A histidine sits among the aromatic side chains of this site, offering a polar partner on a largely hydrophobic stretch of helix. It belongs to the target, a tetracyclin repressor-like C-terminal domain-containing protein from Cytophagales.

The target sequence is: MEKGKKSAKKKKPTINTDQIKAMYIEYVLEHEKKPASVYKFCKAIGIKEDAFYKSYGSFKALEKAIWQEYAETTIRRLKEDSNYPSFSAREKVLAFYFTLVESLKEDRSFVIFQLKKWKIPAAPPAFIRKFRKVFNVWAEEVIEEGKSSNEIAKRPYLDKRYGTILWFHMHFILKFWSKDDSPEFEKTDEAIEKSVNLAFDLIGKGVIDNAFEFGKFLFQQTKD

The starting design, a minibinder of 63 residues, is: MFEFLSFRENLRRAFYYFRRYRRLEASGDTSRRARRRRDFLLNIAIMYAHFAPLSPVVDEVLR

Backbone model:
Amino acid sequence: MEKGKKSAKKKKPTINTDQIKAMYIEYVLEHEKKPASVYKFCKAIGIKEDAFYKSYGSFKALEKAIWQEYAETTIRRLKEDSNYPSFSAREKVLAFYFTLVESLKEDRSFVIFQLKKWKIPAAPPAFIRKFRKVFNVWAEEVIEEGKSSNEIAKRPYLDKRYGTILWFHMHFILKFWSKDDSPEFEKTDEAIEKSVNLAFDLIGKGVIDNAFEFGKFLFQQTKD
Amino acid sequence: MFEFLSFRENLRRAFYYFRRYRRLEASGDTSRRARRRRDFLLNIAIMYAHFAPLSPVVDEVLR
């Protein structure tokens, strides 16, 4: 009875971007699709439409910001370790993938839902575009440090693709993690350790020549 | 997308896309579109070449 009278003086609370992101994630998981419109989403979560547009021009922009924050949170947590600057390039890559999986675990259902749209690592969907920009900055730093310390081989033309290789490796880890049903995703931790060590043997220690010769051998075995 | 490809299948695809890359390179087309297509084909070839040795790791861990 009397509650309705206060609506005329009641201002909707100011909502921050973290709350908008959380409510969007919940909406998508409950409905198994994005909202039909920004208007309907804002009505469903009790905010003014202009409060949404202050931060995001569309759901595409919101999804890019959610994924950008996943990348930024991962890098921030990674660098909070006072030992991180002394890590080798291999150790930095290992720590990144472990920290990424841990950072994504809170939103696992949403992350898996979106990853279904990312079928081919070489053709990433729009939602991960800002994540990739953050990732590329970090990856280039690690690769340049590894080249300077001679941990990563300097190979004209090929070494310009090491960042892309780490990007494809990230997709491999996320795909593995999405299918991992072990307690605490222990199998993903093992996959990260073994796969990154193998990858660094490919980019850091002349193993690329051995892998190339082995691939030629296998190609000859399958036919010519 | 649900399943990981075998070592042999990854390698077969790597060579398939690498041959397509080389064929386009040999055409001599210097247009921007051709350069982008060559770059894309090479990235796909590199992707499958990178995934091929990871297949045994998947098999071992999921065993």

All structures and binding effects here are computed, and only experiments could confirm them.

That histidine is target H169. The binder's second helix meets it with H50 and L54, while M47, F51 and V58 cover target F168 and F172. Each step is compared with the baseline, the best design so far.

What happens when L42Y puts an aromatic ring on the binder's second helix?

Predicted binding is unchanged, and the starting design remains the baseline. Leucine lies against target R161 and tyrosine does the same, with no new partner for its hydroxyl group.

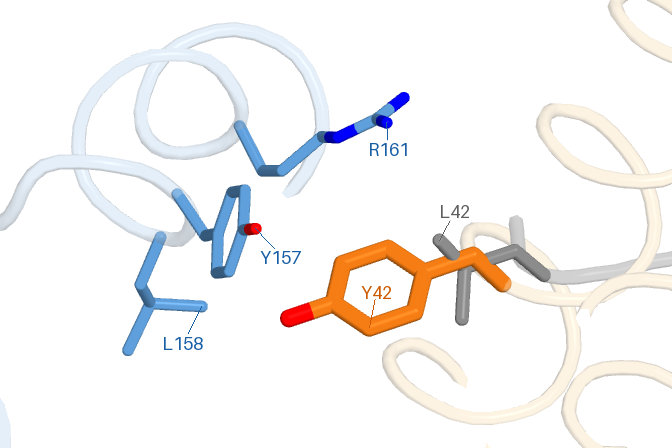
L42Y is shown near target Y157, L158 and R161, with the old side chain gray, the new one orange and target residues blue. In every panel, a dashed line is a polar contact in that particular model; a bond that most other predictions lack is treated as absent in the text.

How does the binder fare with R8N in the first helix and V61E in the second?

The pair reduces predicted binding. Binder R8 only grazes target T222, and N8 has no lasting contact. E61 keeps valine's packing against target F176 and K187, adding a backbone hydrogen bond to K187 and a salt bridge with K194. It also brings a negative charge close to target E190, which may offset those gains, though neither mutation is tested alone.

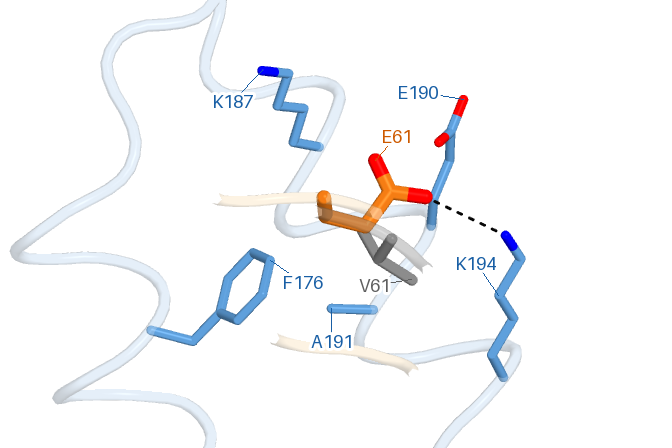
V61E is shown with target F176, K187, E190, A191 and K194.

What does F15D do by trading a ring on the first helix for an acid?

It leaves predicted binding about the same and is not kept. Phenylalanine rests on target G215 and F219, whereas aspartate makes no steady contact, so that packing seems to contribute little.

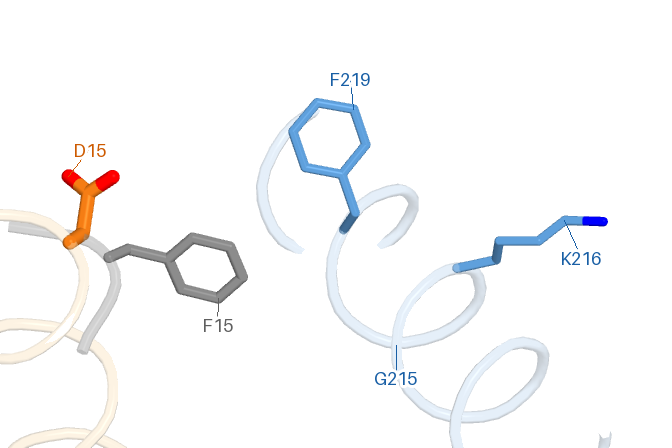
F15D appears beside target G215, K216 and F219.

What follows from combining H50I and E60R on the second helix?

Predicted binding is greatly reduced. Isoleucine still touches target I165 but cannot form histidine's hydrogen bond to target H169, and binder L54 loses contact with H169 too. The charge reversal at position 60 removes a salt bridge with target K194. Either polar loss could matter.

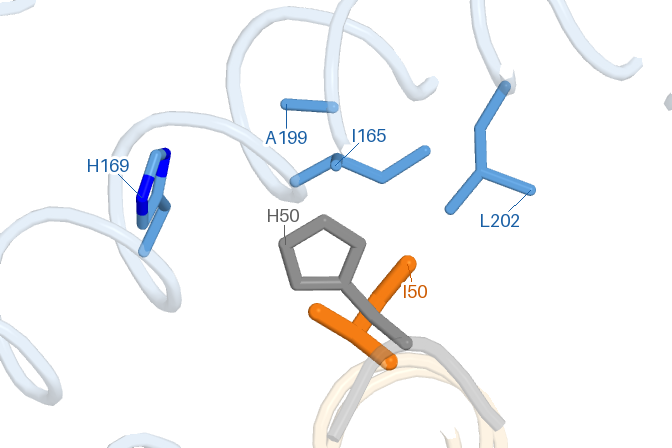
H50I is drawn with target I165, H169, A199 and L202.

And if L54T and V57I are made together, about a helical turn apart?

There is a large reduction in predicted binding. Binder L54 spans target H169, F172 and S195, but the shorter, more polar threonine reaches only F172. I57 settles against target K194 and S195, which valine only brushes. The lost leucine packing is a plausible cause, although the two effects cannot be separated.

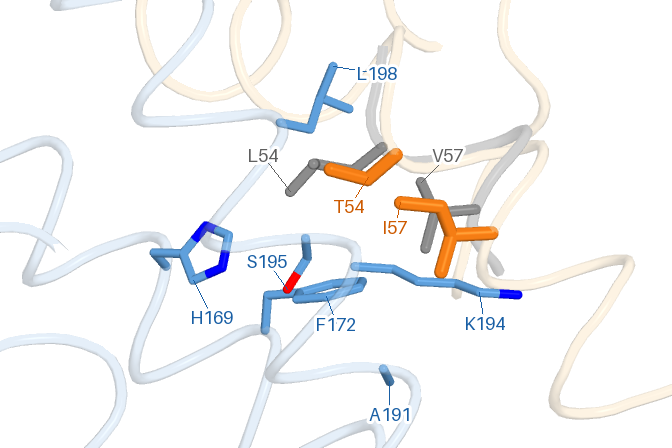
V57I and L54T are shown with target H169, F172, A191, K194, S195 and L198.

What comes of F4Y in the binder's opening loop, paired with L54N?

Predicted binding drops sharply. In the baseline, binder F4 lies against target F172, K175, F176 and K179, and L54 shares F172 with it. The variant cannot be placed reliably on the target, so its contacts are unknown. Both mutations add polarity where the surface may prefer hydrocarbon.

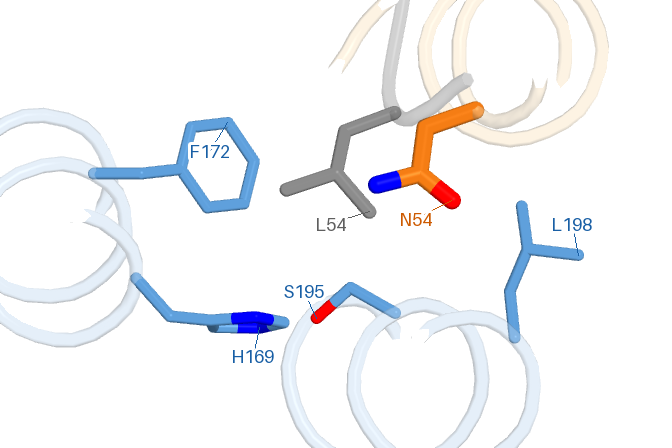
L54N is pictured with target H169, F172, S195 and L198.

How do F7I and F15T, both on the first helix, affect the design?

Predicted binding holds level, and the baseline stays. Position 7 gives up its contact with target L218, while T15 merely skims target F219 in place of packing on G215 and F219. Both binder rings appear dispensable.

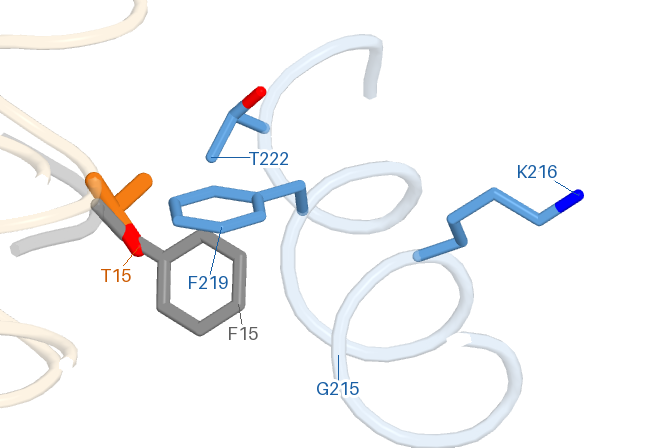
F15T is seen near target G215, K216, F219 and T222.

What is the effect of adding a hydroxyl to the opening loop with F2Y?

This mutation reduces predicted binding. F2 has only glancing contact with target K175 and K179. Y2 lies against target P121, H171 and F172, hydrogen bonding to H171 and the F172 backbone. Meanwhile binder F4 leaves target F172, K175 and F176, so the new contacts may not repay the ones displaced.

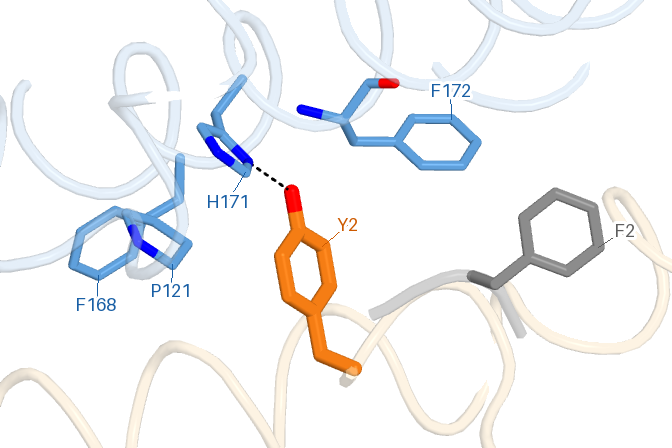
F2Y is shown with target P121, F168, H171 and F172, the old binder laid onto the new pose.

What about E3F, one position along?

Predicted binding is much reduced. Glutamate hardly reaches target K175, while the new ring packs against both F172 and K175. Again binder F4 loses target F172, K175 and F176, suggesting that neighboring rings compete for one patch.

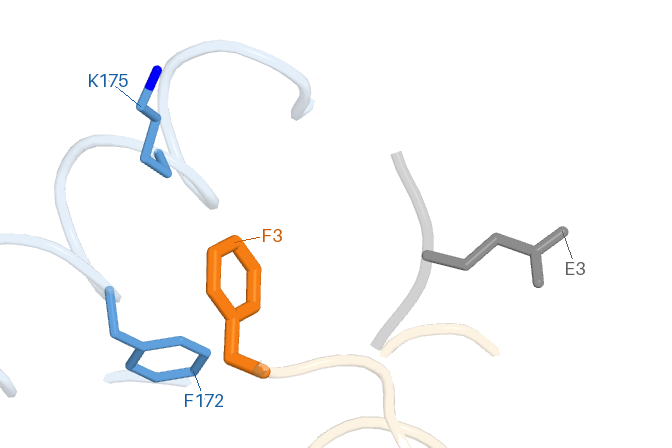
E3F is shown with target F172 and K175, the old binder overlaid on the new pose.

Where do L54Y and E60D take the design?

They lower predicted binding by a wide margin. Tyrosine keeps leucine's partners, adds target L198 and hydrogen bonds to target H169. However, binder H50 loses its own bond to H169, and binder F51 leaves target P121. D60 preserves the salt bridge with target K194. The larger ring may unsettle its neighbors, though a cost from the shorter acid remains possible.

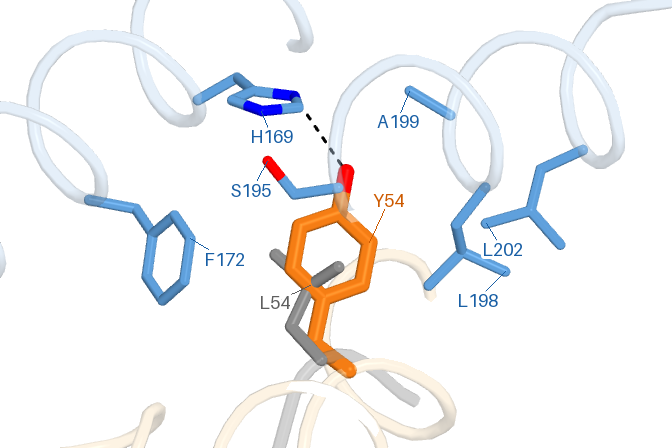
L54Y appears among target H169, F172, S195, L198, A199 and L202.

What happens with a mutation on each helix, F15R and V61I?

Predicted binding is improved, and this design becomes the baseline. Arginine keeps the contact with target F219, exchanges G215 for L218, and donates a hydrogen bond to the L218 backbone. I61 retains target F176, K187 and E190 and also reaches A191, without adding charge. Elsewhere, binder L11 meets target Q221, and binder F18 meets target A211 and F214. A better seated first helix and fuller packing at 61 could each contribute.

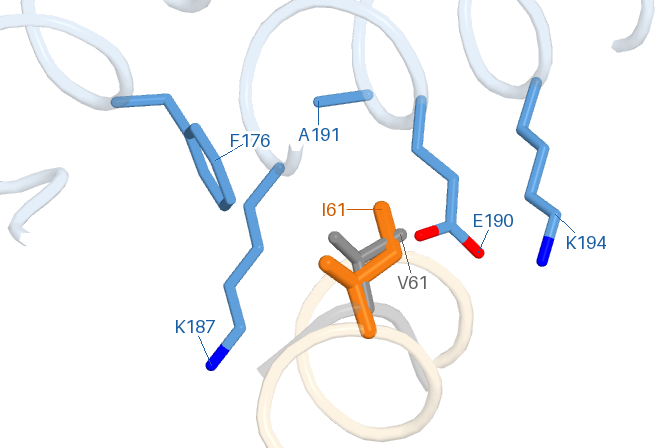
V61I is drawn beside target F176, K187, E190, A191 and K194.

How does this new baseline respond to L54D?

Its predicted binding falls steeply. No reliable bound arrangement emerges to compare with leucine's packing on target H169, F172 and S195. Burying a short, charged side chain beside F172 is probably costly.

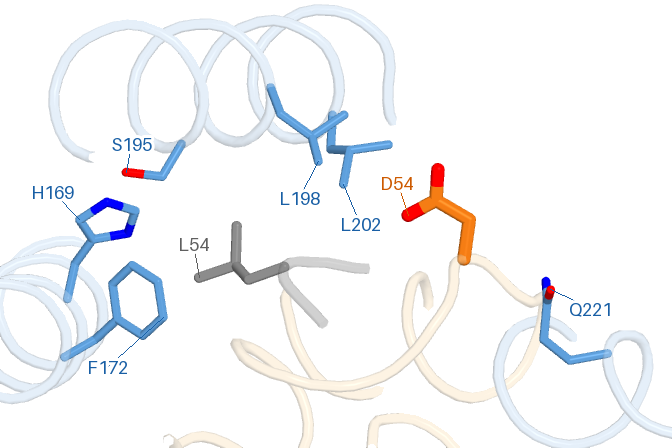
L54D is shown with target H169, F172, S195, L198, L202 and Q221, the variant laid onto the earlier design's pose.

What if the position stays hydrophobic, with L54F?

Predicted binding is again greatly reduced. Phenylalanine keeps leucine's contacts and adds target L198, but binder H50 loses its hydrogen bond to target H169 and binder F51 loses target P121, as with tyrosine. Binder F4 also leaves target K175. Shape seems to matter here as well as hydrophobicity.

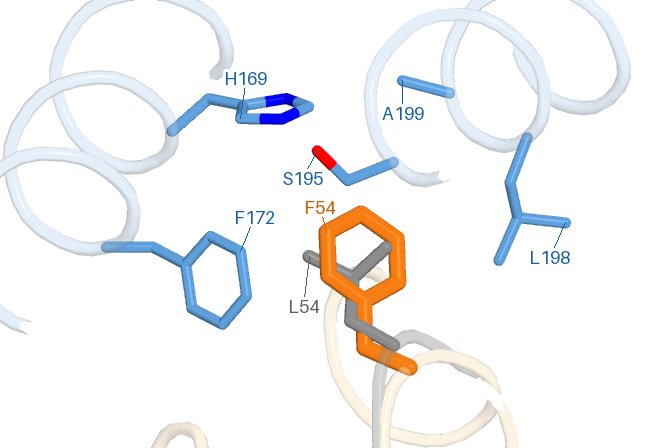
L54F is pictured among target H169, F172, S195, L198 and A199.

And when L54F is accompanied by M47F on the same helix?

Predicted binding is reduced, though less severely than with L54F alone. F54 again adds target L198. Position 47 moves from target P121 and F168 to T164, I165 and F168, and the H50 hydrogen bond survives, which may explain the smaller loss. Binder F4 still sheds contacts, here target K175 and F176, and binder Y21 loses a hydrogen bond to target Y157.

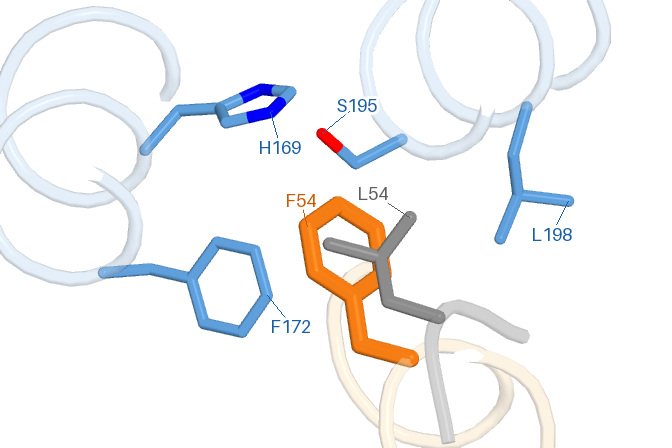
L54F is seen with target H169, F172, S195 and L198.

What results from F2E in the loop together with H50L?

The result is reduced predicted binding. In this baseline F2 rests on target K175 and K179, while glutamate only grazes K179 despite its opposite charge. L50 keeps target I165 and H169 and adds F168, but cannot hydrogen bond through its side chain. Binder R15 and F18 also lose packing, so the cost may be spread across the interface.

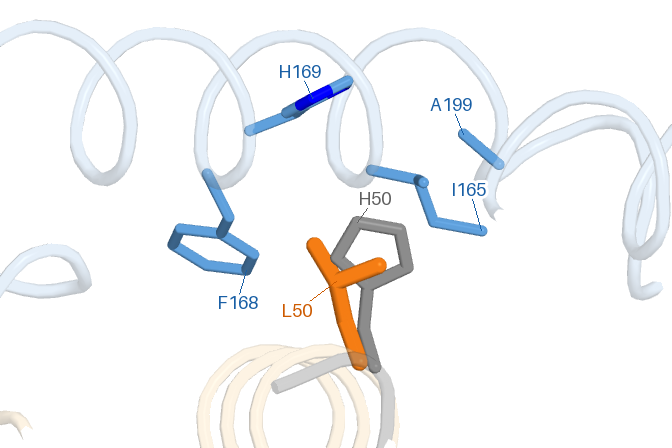
H50L is shown beside target I165, F168, H169 and A199.

How does H50L fare when its partner is N43M?

Predicted binding is strongly reduced. Methionine touches target T164 in place of asparagine's hydrogen bond to target R161. L50 lies on target I165 and F168 and loses H169, and binder R15 loses its bond to the target L218 backbone. Extra hydrophobic contact apparently does not replace these polar links.

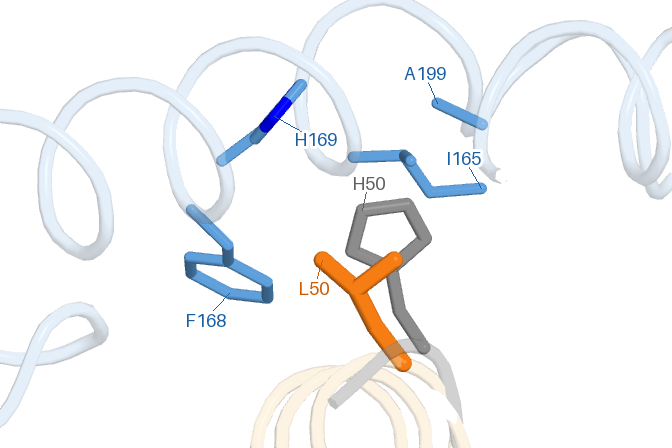
H50L is drawn with target I165, F168, H169 and A199.

What does A45S, a small polar mutation on the second helix, bring?

It improves predicted binding and is carried forward. Alanine only brushes target F214, and serine only brushes F214 and L218, so direct contacts do not explain the gain. Elsewhere, binder F2 gains target F172 and F176 as F4 releases K175 and F176, and binder I44 meets target A122. The effect may be indirect.

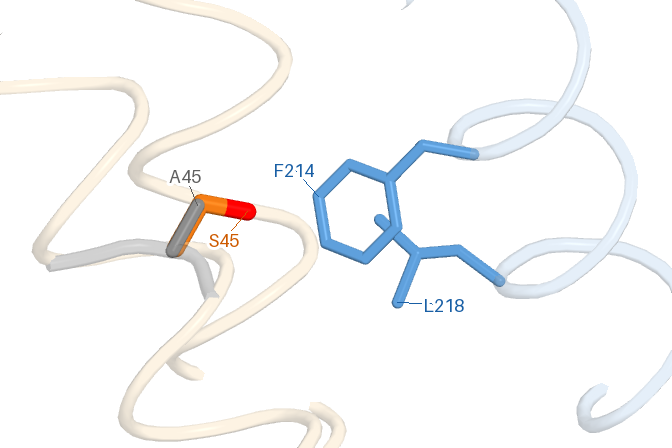
A45S appears near target F214 and L218.

The best design overall carries F15R, A45S and V61I, and its predicted binding is greatly improved over the start, with a confidently modelled interface.

Its sequence is: MFEFLSFRENLRRARYYFRRYRRLEASGDTSRRARRRRDFLLNISIMYAHFAPLSPVVDEILR

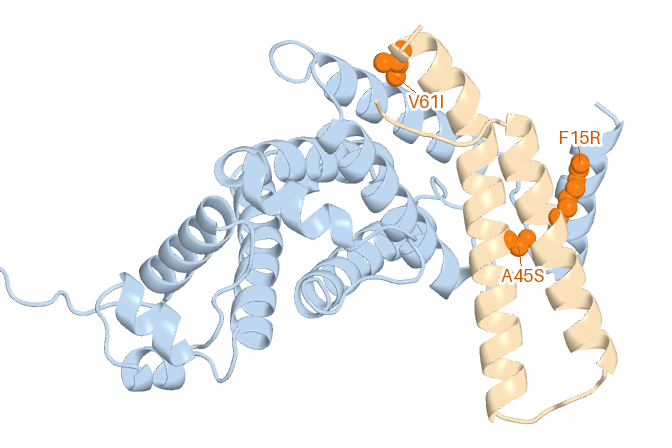
The final complex shows the target in pale blue and the binder in pale orange, with side chains that differ from the start as orange spheres.

What, then, does this target want from a binder?

The predictions favor a hydrophobic helix face, with binder I46, M47, F51, L54, V58 and L62 covering target I165, F168, F172 and F176. Leucine suits position 54 best, since every variant with a smaller polar, charged or aromatic residue there fares worse. The favored designs also keep polar links from binder H50 to target H169, and from binder D39 and N43 to target R161.

Around that core, the predictions favor serine at 45 and the combination of arginine at 15 with isoleucine at 61, while binder F18 covers the patch around target F214 and F219. They argue against combinations that replace H50 with a purely hydrophobic residue or put an acid at 61 beside target E190, and against new rings or hydroxyls in the opening loop, where binder F2 and F4 already share target F172.